Interviewer: An aspartate sits in a loop at the edge of a largely hydrophobic patch on our target, ribonuclease VapC. Facing that patch is a 77-residue minibinder.

The target sequence: MSDPLLLDTCAVIWIANDEAISKESREAIAAALTADDPVYVSPISAWEVGLLAARRRISLRMSPEKWFDRLLGAPGLRLAEMSPNVLIASSFLPGETPADPADRIILATARELDLRIVTRDRRLLAYADSGYCRALAC

The starting binder: GAKVVKSFKDLYEAAKEANEKKEPVEIIILDEPVTILPAKKPGSVLQMLALIQFYRDAPEYKKQGKSFQEILEKILQ

Here is the predicted structure of the unmutated complex.
């Protein structure tokens, strides 16, 4: 069985912009999709993309709503549930945690749903190296 | 010989081979021969997702008489 995956916001943006990611990450995504395991995207990434676009930190060729809808229309991509339990858990993560609320929600989502995070964020990778979740550098 | 594609994994591996070798790969999908060309943007995850959609829809495309070659060329460009 392959691992179901969770894309962090940067991975979402790179994939949606058709930018190359690491060979290892492409192979993990292909393995998940071949096994009919979903590749998850968190709703918090929609908030982050909207904020980045509003602040002109990224450039989108369409509205953020349409952009995100097109991404989620792709086969095998699914929106991860962001329940009250996940949100509360993001404030009680074990170990040395990132301060950023979106990072904490991504970590809590991955832990609650047992997902491997696809990311290049050093903070998320360090947290995973501590043994509290699983991650894959992209 | 052309390899018979029986799964999305087979299709993905053929496309990956074409990209790595930078040369065409011959395959057969639902008894239809197809030449997979190297992608203009190898490593694209969006292209991978489009290939999955194509593979899932291929029986319907065949019913409609649509060319697998033409569809795949558009995906890989």

What kind of evidence do we have?

Designer: Every structure and outcome here is computed, and none comes from a binding measurement.

Interviewer: Is Q53V a gain-of-affinity substitution?

Designer: No, it reduces predicted affinity. Gln53, on the binder's second helix, rests against the target's Pro75, and with valine the binder cannot be placed reliably. A short, branched side chain may suit this helical position poorly.

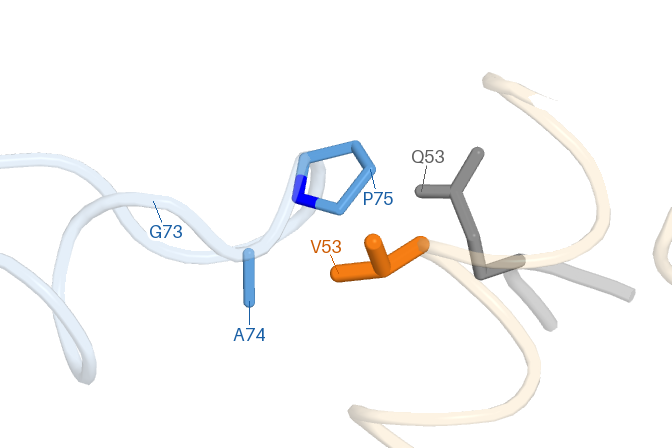
Q53V near target Gly73, Ala74 and Pro75, with the old side chain gray, the new one orange and target residues blue. In every panel, a dashed line is a polar contact in that particular model; the discussion ignores those that don't recur across predictions.

Interviewer: Describe the predicted binding consequence of S44Y.

Designer: Decline. The binder's loop residue Ser44 hydrogen-bonds to that edge aspartate, the target's Asp18. The mutant has no convincing bound arrangement, perhaps because tyrosine holds its hydroxyl too far out.

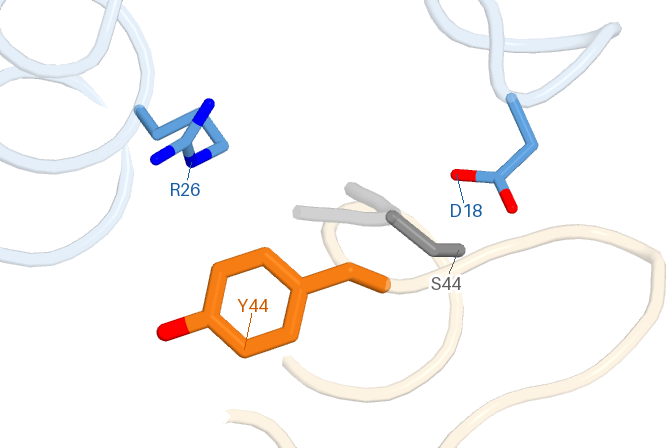
S44Y with target Asp18 and Arg26.

Interviewer: Which direction does affinity move with L46Y?

Designer: Downward, in the prediction. Leu46, on the binder's second helix, touches target Ile15, Ala16 and Asp18. With tyrosine the docking becomes uncertain, so there are no new contacts to explain why.

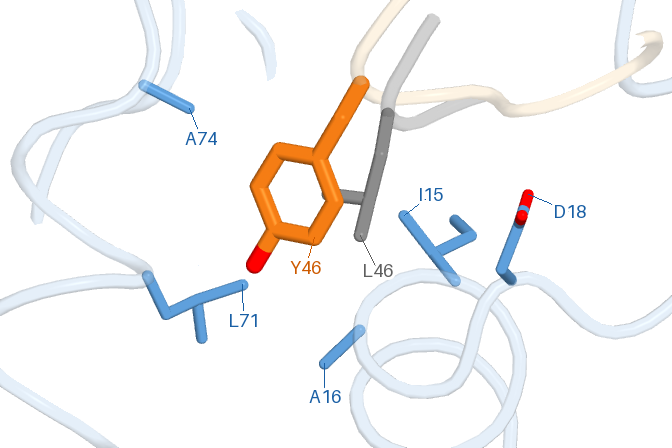
L46Y with target Ile15, Ala16 and Asp18.

Interviewer: Judge the K41N mutant: does binding drop?

Designer: No, predicted binding climbs, and K41N enters the working design. The binder's loop lysine forms a salt bridge with target Asp18 and hydrogen-bonds to its backbone. Asparagine makes just a hydrogen bond to Asp18, while binder Phe8 gains contact with target Leu33. The shorter residue may let the binder settle better.

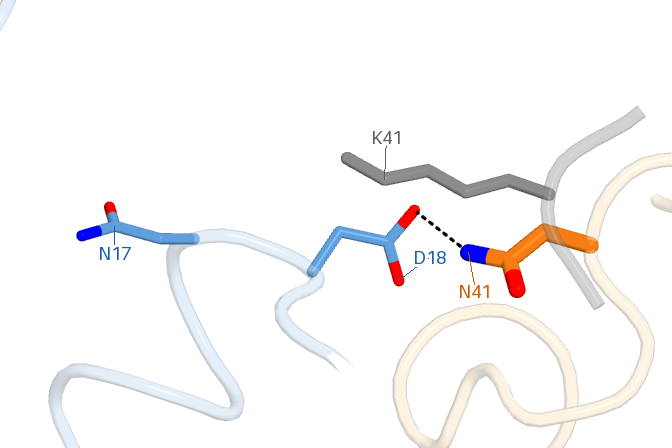
K41N with target Asn17 and Asp18.

Interviewer: Is this binder improved by Y12F?

Designer: It appears not; modelled binding worsens. Tyr12, on the binder's first helix, lies against target Ala30 and Thr34. Removing its hydroxyl leaves no dependable placement, though those contacts don't reveal why the hydroxyl matters.

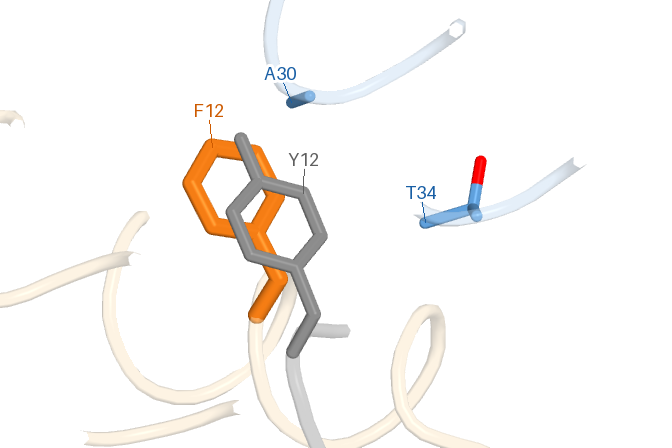
Y12F with target Ala30 and Thr34.

Interviewer: Does I52K bring a gain in affinity?

Designer: Yes, predicted affinity improves greatly. Isoleucine, on the binder's second helix, touches target Leu33 and Pro75. Lysine keeps both, reaches Gly76, hydrogen-bonds to the Leu33 backbone and forms a salt bridge with Asp36. Its carbon chain seems to replace the isoleucine while its amine finds polar partners. Binder Leu49 also gains target Leu33, while binder Met48 loses target Ile29. I52K is kept.

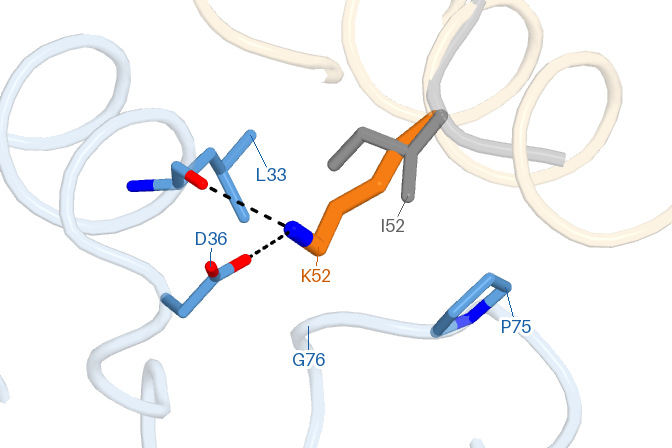
I52K with target Leu33, Asp36, Pro75 and Gly76.

Interviewer: What is the predicted effect of L46F on binding?

Designer: None. Phenylalanine retains target Ala16 and Asp18 but loses Ile15. Meanwhile, target Arg26 gains a hydrogen bond with the binder's Gly43 backbone and contact with its Val45. These changes may cancel, and leucine stays.

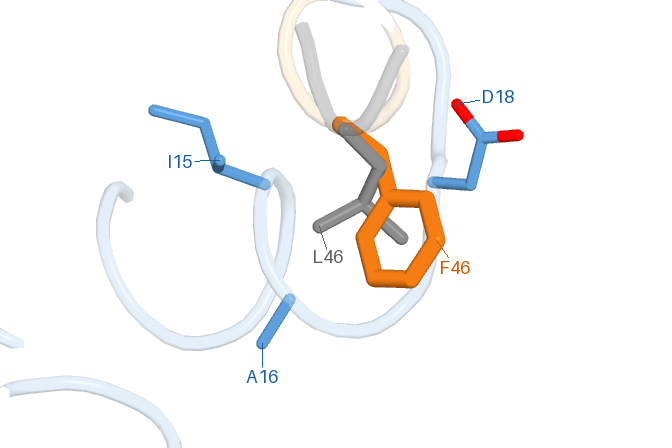
L46F with target Ile15, Ala16 and Asp18.

Interviewer: Which way does affinity go with G43M?

Designer: Upward, as computed, so it joins the working design. Glycine and methionine alike only graze target Arg26 from the binder's loop, and binder Asn41 loses its hydrogen bond to target Asp18. The contacts don't explain this gain.

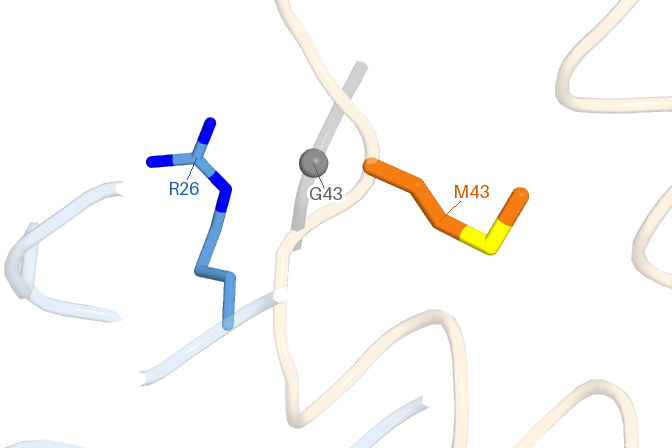
G43M with target Arg26.

Interviewer: Judge L49Y: does binding drop?

Designer: Yes, it is predicted to drop. Leu49, on the binder's second helix, nestles among target Leu33, Ala74 and Leu77. Tyrosine adds Pro75, but the binder's Met48, Lys52 and Arg56 lose contact with the target's Leu33, Gly76 and Pro75, respectively. The larger ring probably pushes its neighbours away.

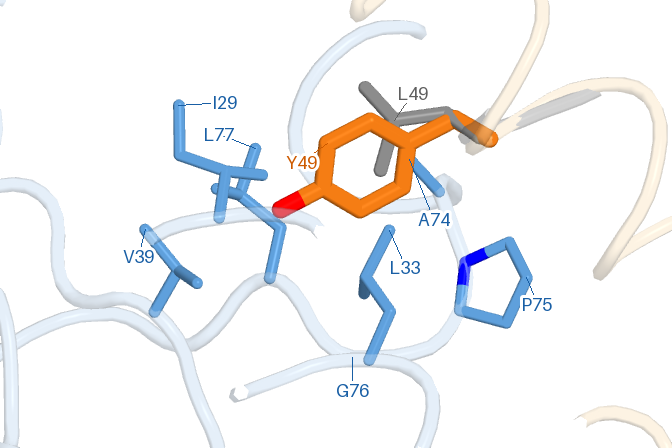
L49Y with target Leu33, Ala74, Pro75 and Leu77.

Interviewer: Does M48F improve the binder?

Designer: It appears not; predicted binding worsens sharply. Methionine stretches from the binder's second helix across target Arg26, Ala30 and Leu33, whereas phenylalanine misses Arg26. A flexible chain may follow the target helix better than a rigid ring.

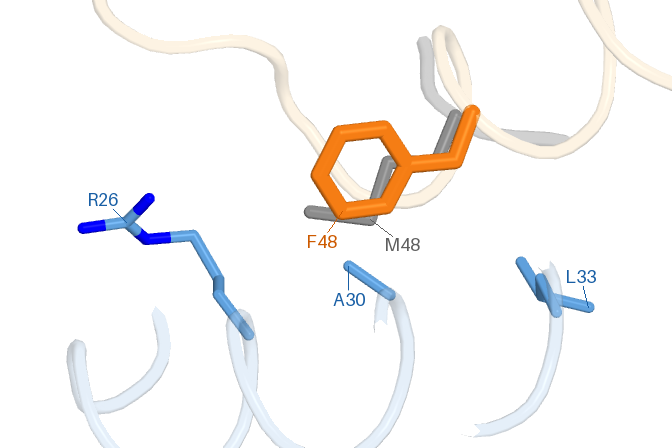
M48F with target Arg26, Ala30 and Leu33.

Interviewer: Is L46H a gain-of-affinity substitution?

Designer: No, computed affinity is essentially unchanged. In the current working design, Leu46 touches only the target's Asp18. Histidine also reaches Ala16, without evident benefit, and is not kept.

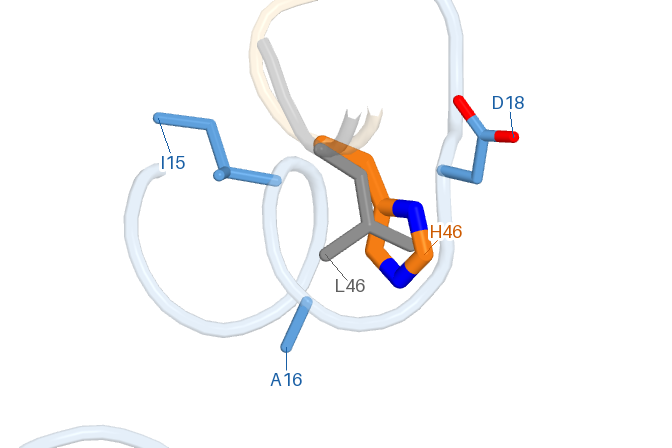
L46H with target Ile15, Ala16 and Asp18.

Interviewer: Sum up the binding consequence of V45D.

Designer: A steep predicted decline. Val45, on the binder's second helix, sits against target Ile15, Arg26 and Ile29, and the mutant finds no credible binding position. Burying a carboxylate beside the isoleucines is probably costly, even with arginine nearby.

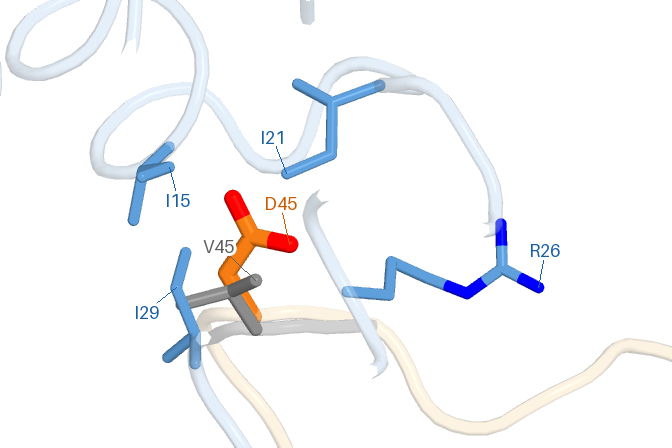
V45D laid onto the earlier design's pose, with target Ile15, Ile21, Arg26 and Ile29.

Interviewer: Where does affinity move with L46F, now that the binder carries Met43?

Designer: Nowhere; the prediction stays about level. Phenylalanine adds target Ala16 to leucine's contact with Asp18, which apparently counts for little. Leucine remains.

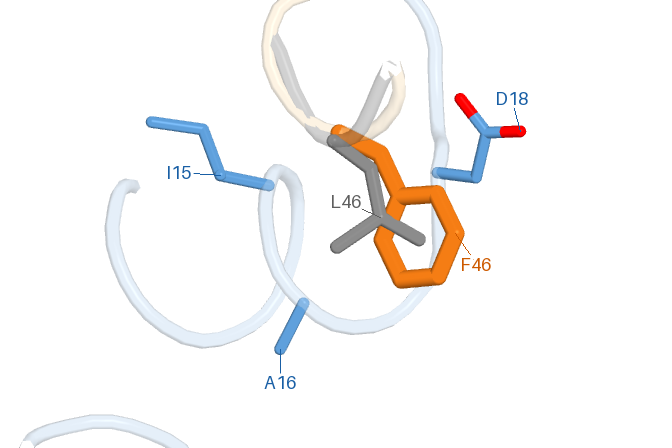
L46F beside target Ile15, Ala16 and Asp18.

Interviewer: And does binding drop with L46I?

Designer: No, it holds steady in the model. Isoleucine touches target Ile15 and Ala16 as well as Asp18, so broader contact need not mean a better design. The working design is unchanged.

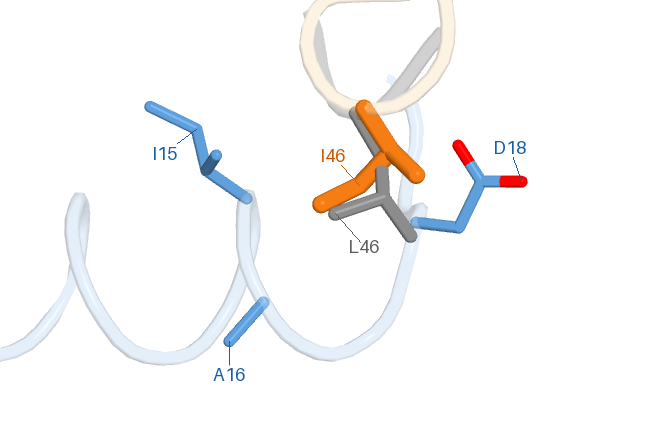
L46I with target Ile15, Ala16 and Asp18.

Interviewer: Is the binder improved by K52Q?

Designer: It appears not; expected binding weakens. Glutamine still touches target Pro75 and hydrogen-bonds to the Gly76 backbone, but gives up the Asp36 salt bridge and the interactions with Leu33. That suggests lysine's charge and reach matter.

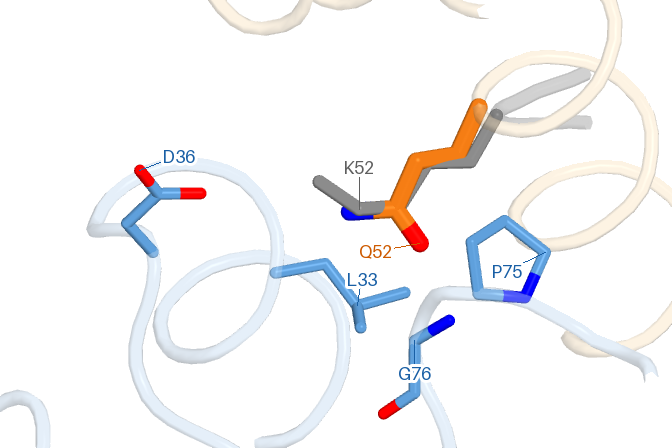
K52Q with target Leu33, Asp36, Pro75 and Gly76.

Interviewer: Does F8A raise affinity?

Designer: No, it greatly reduces predicted affinity. Phe8, on the binder's first helix, covers target Leu33 and Thr34, whereas alanine makes no lasting contact. The binder shifts, and its Lys52 no longer lies against target Leu33. The ring seems to brace the wider interface.

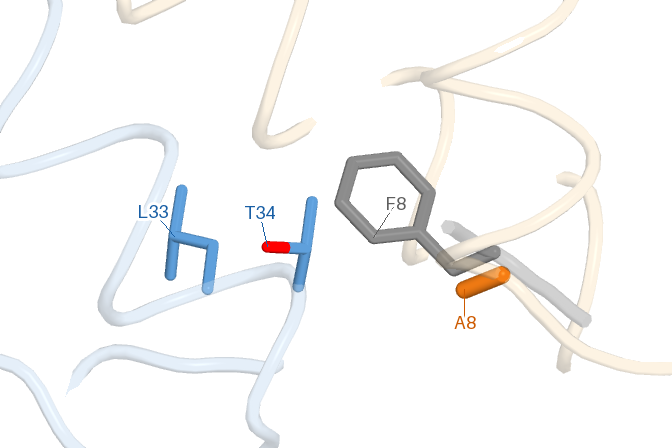
F8A with target Leu33 and Thr34.

Interviewer: Briefly, what is the binding consequence of V45L?

Designer: A large computed decline. Leucine keeps valine's contacts with target Ile15, Arg26 and Ile29 and adds Ile21, so lost contacts are no explanation. The space may simply fit the smaller valine better.

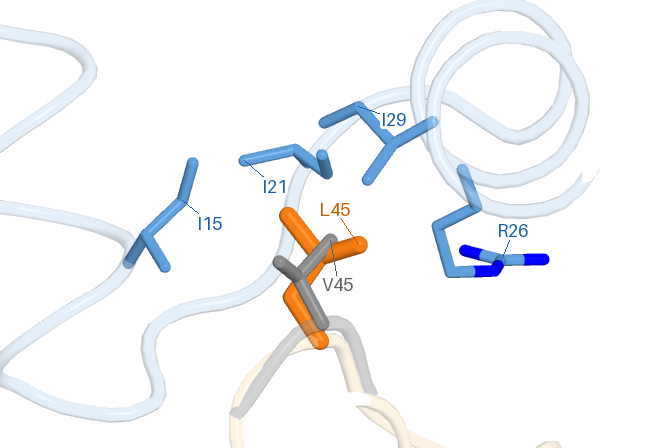
V45L with target Ile15, Ile21, Arg26 and Ile29.

Interviewer: Which direction does affinity take with Q53F?

Designer: Downward, by prediction. Phenylalanine keeps target Pro75 and adds Ala74, but binder Lys52 loses contact with target Gly76. Since valine also fares worse, this position may prefer a flexible, polar side chain.

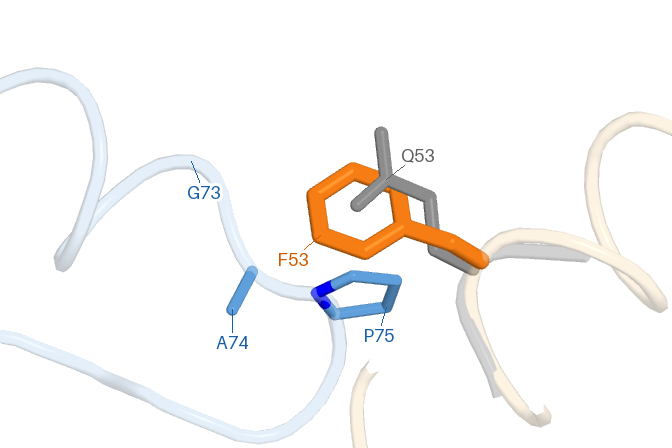
Q53F with target Gly73, Ala74 and Pro75.

Interviewer: Which design comes out best overall?

Designer: The one carrying K41N, G43M and I52K. It is predicted to bind far better than the start, and its interface is modelled with confidence.

Its sequence: GAKVVKSFKDLYEAAKEANEKKEPVEIIILDEPVTILPAKNPMSVLQMLALKQFYRDAPEYKKQGKSFQEILEKILQ

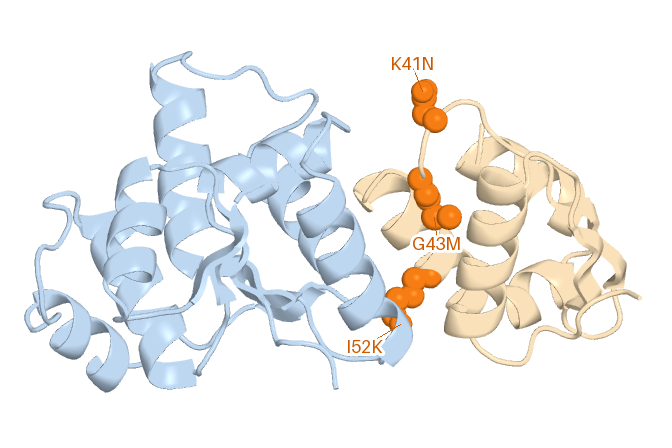
The whole final complex, with the target pale blue, the binder pale orange and the side chains that differ from the start as orange spheres.

Interviewer: So what does this target want from a binder?

Designer: The predictions favor closely fitted, nonaromatic hydrophobic residues on the binder's second helix. Compact Val45 meets target Ile15 and Ile29, flexible Met48 follows the target helix from Arg26 to Leu33, and Leu49 sits among target Leu33, Ala74 and Leu77. From the binder's first helix, they favor the aromatic Phe8 and Tyr12, hydroxyl included, over target Ala30, Leu33 and Thr34.

Around that core, they favor polar binder residues: a long, positive Lys52 to reach target Asp36, a small Ser44 to hydrogen-bond with target Asp18, and Gln53 beside target Pro75. The binder's loop also does better with Asn41 and Met43, for less clear reasons. Binder position 46 accepts leucine, isoleucine, phenylalanine or histidine, although tyrosine fares worse in the starting design.

The changes to avoid in the binder, by these predictions, are extra bulk or negative charge at 45, aromatic rings at 44, 48 or 49, hydrophobic replacements at 53, and losing the ring at 8 or the charge at 52.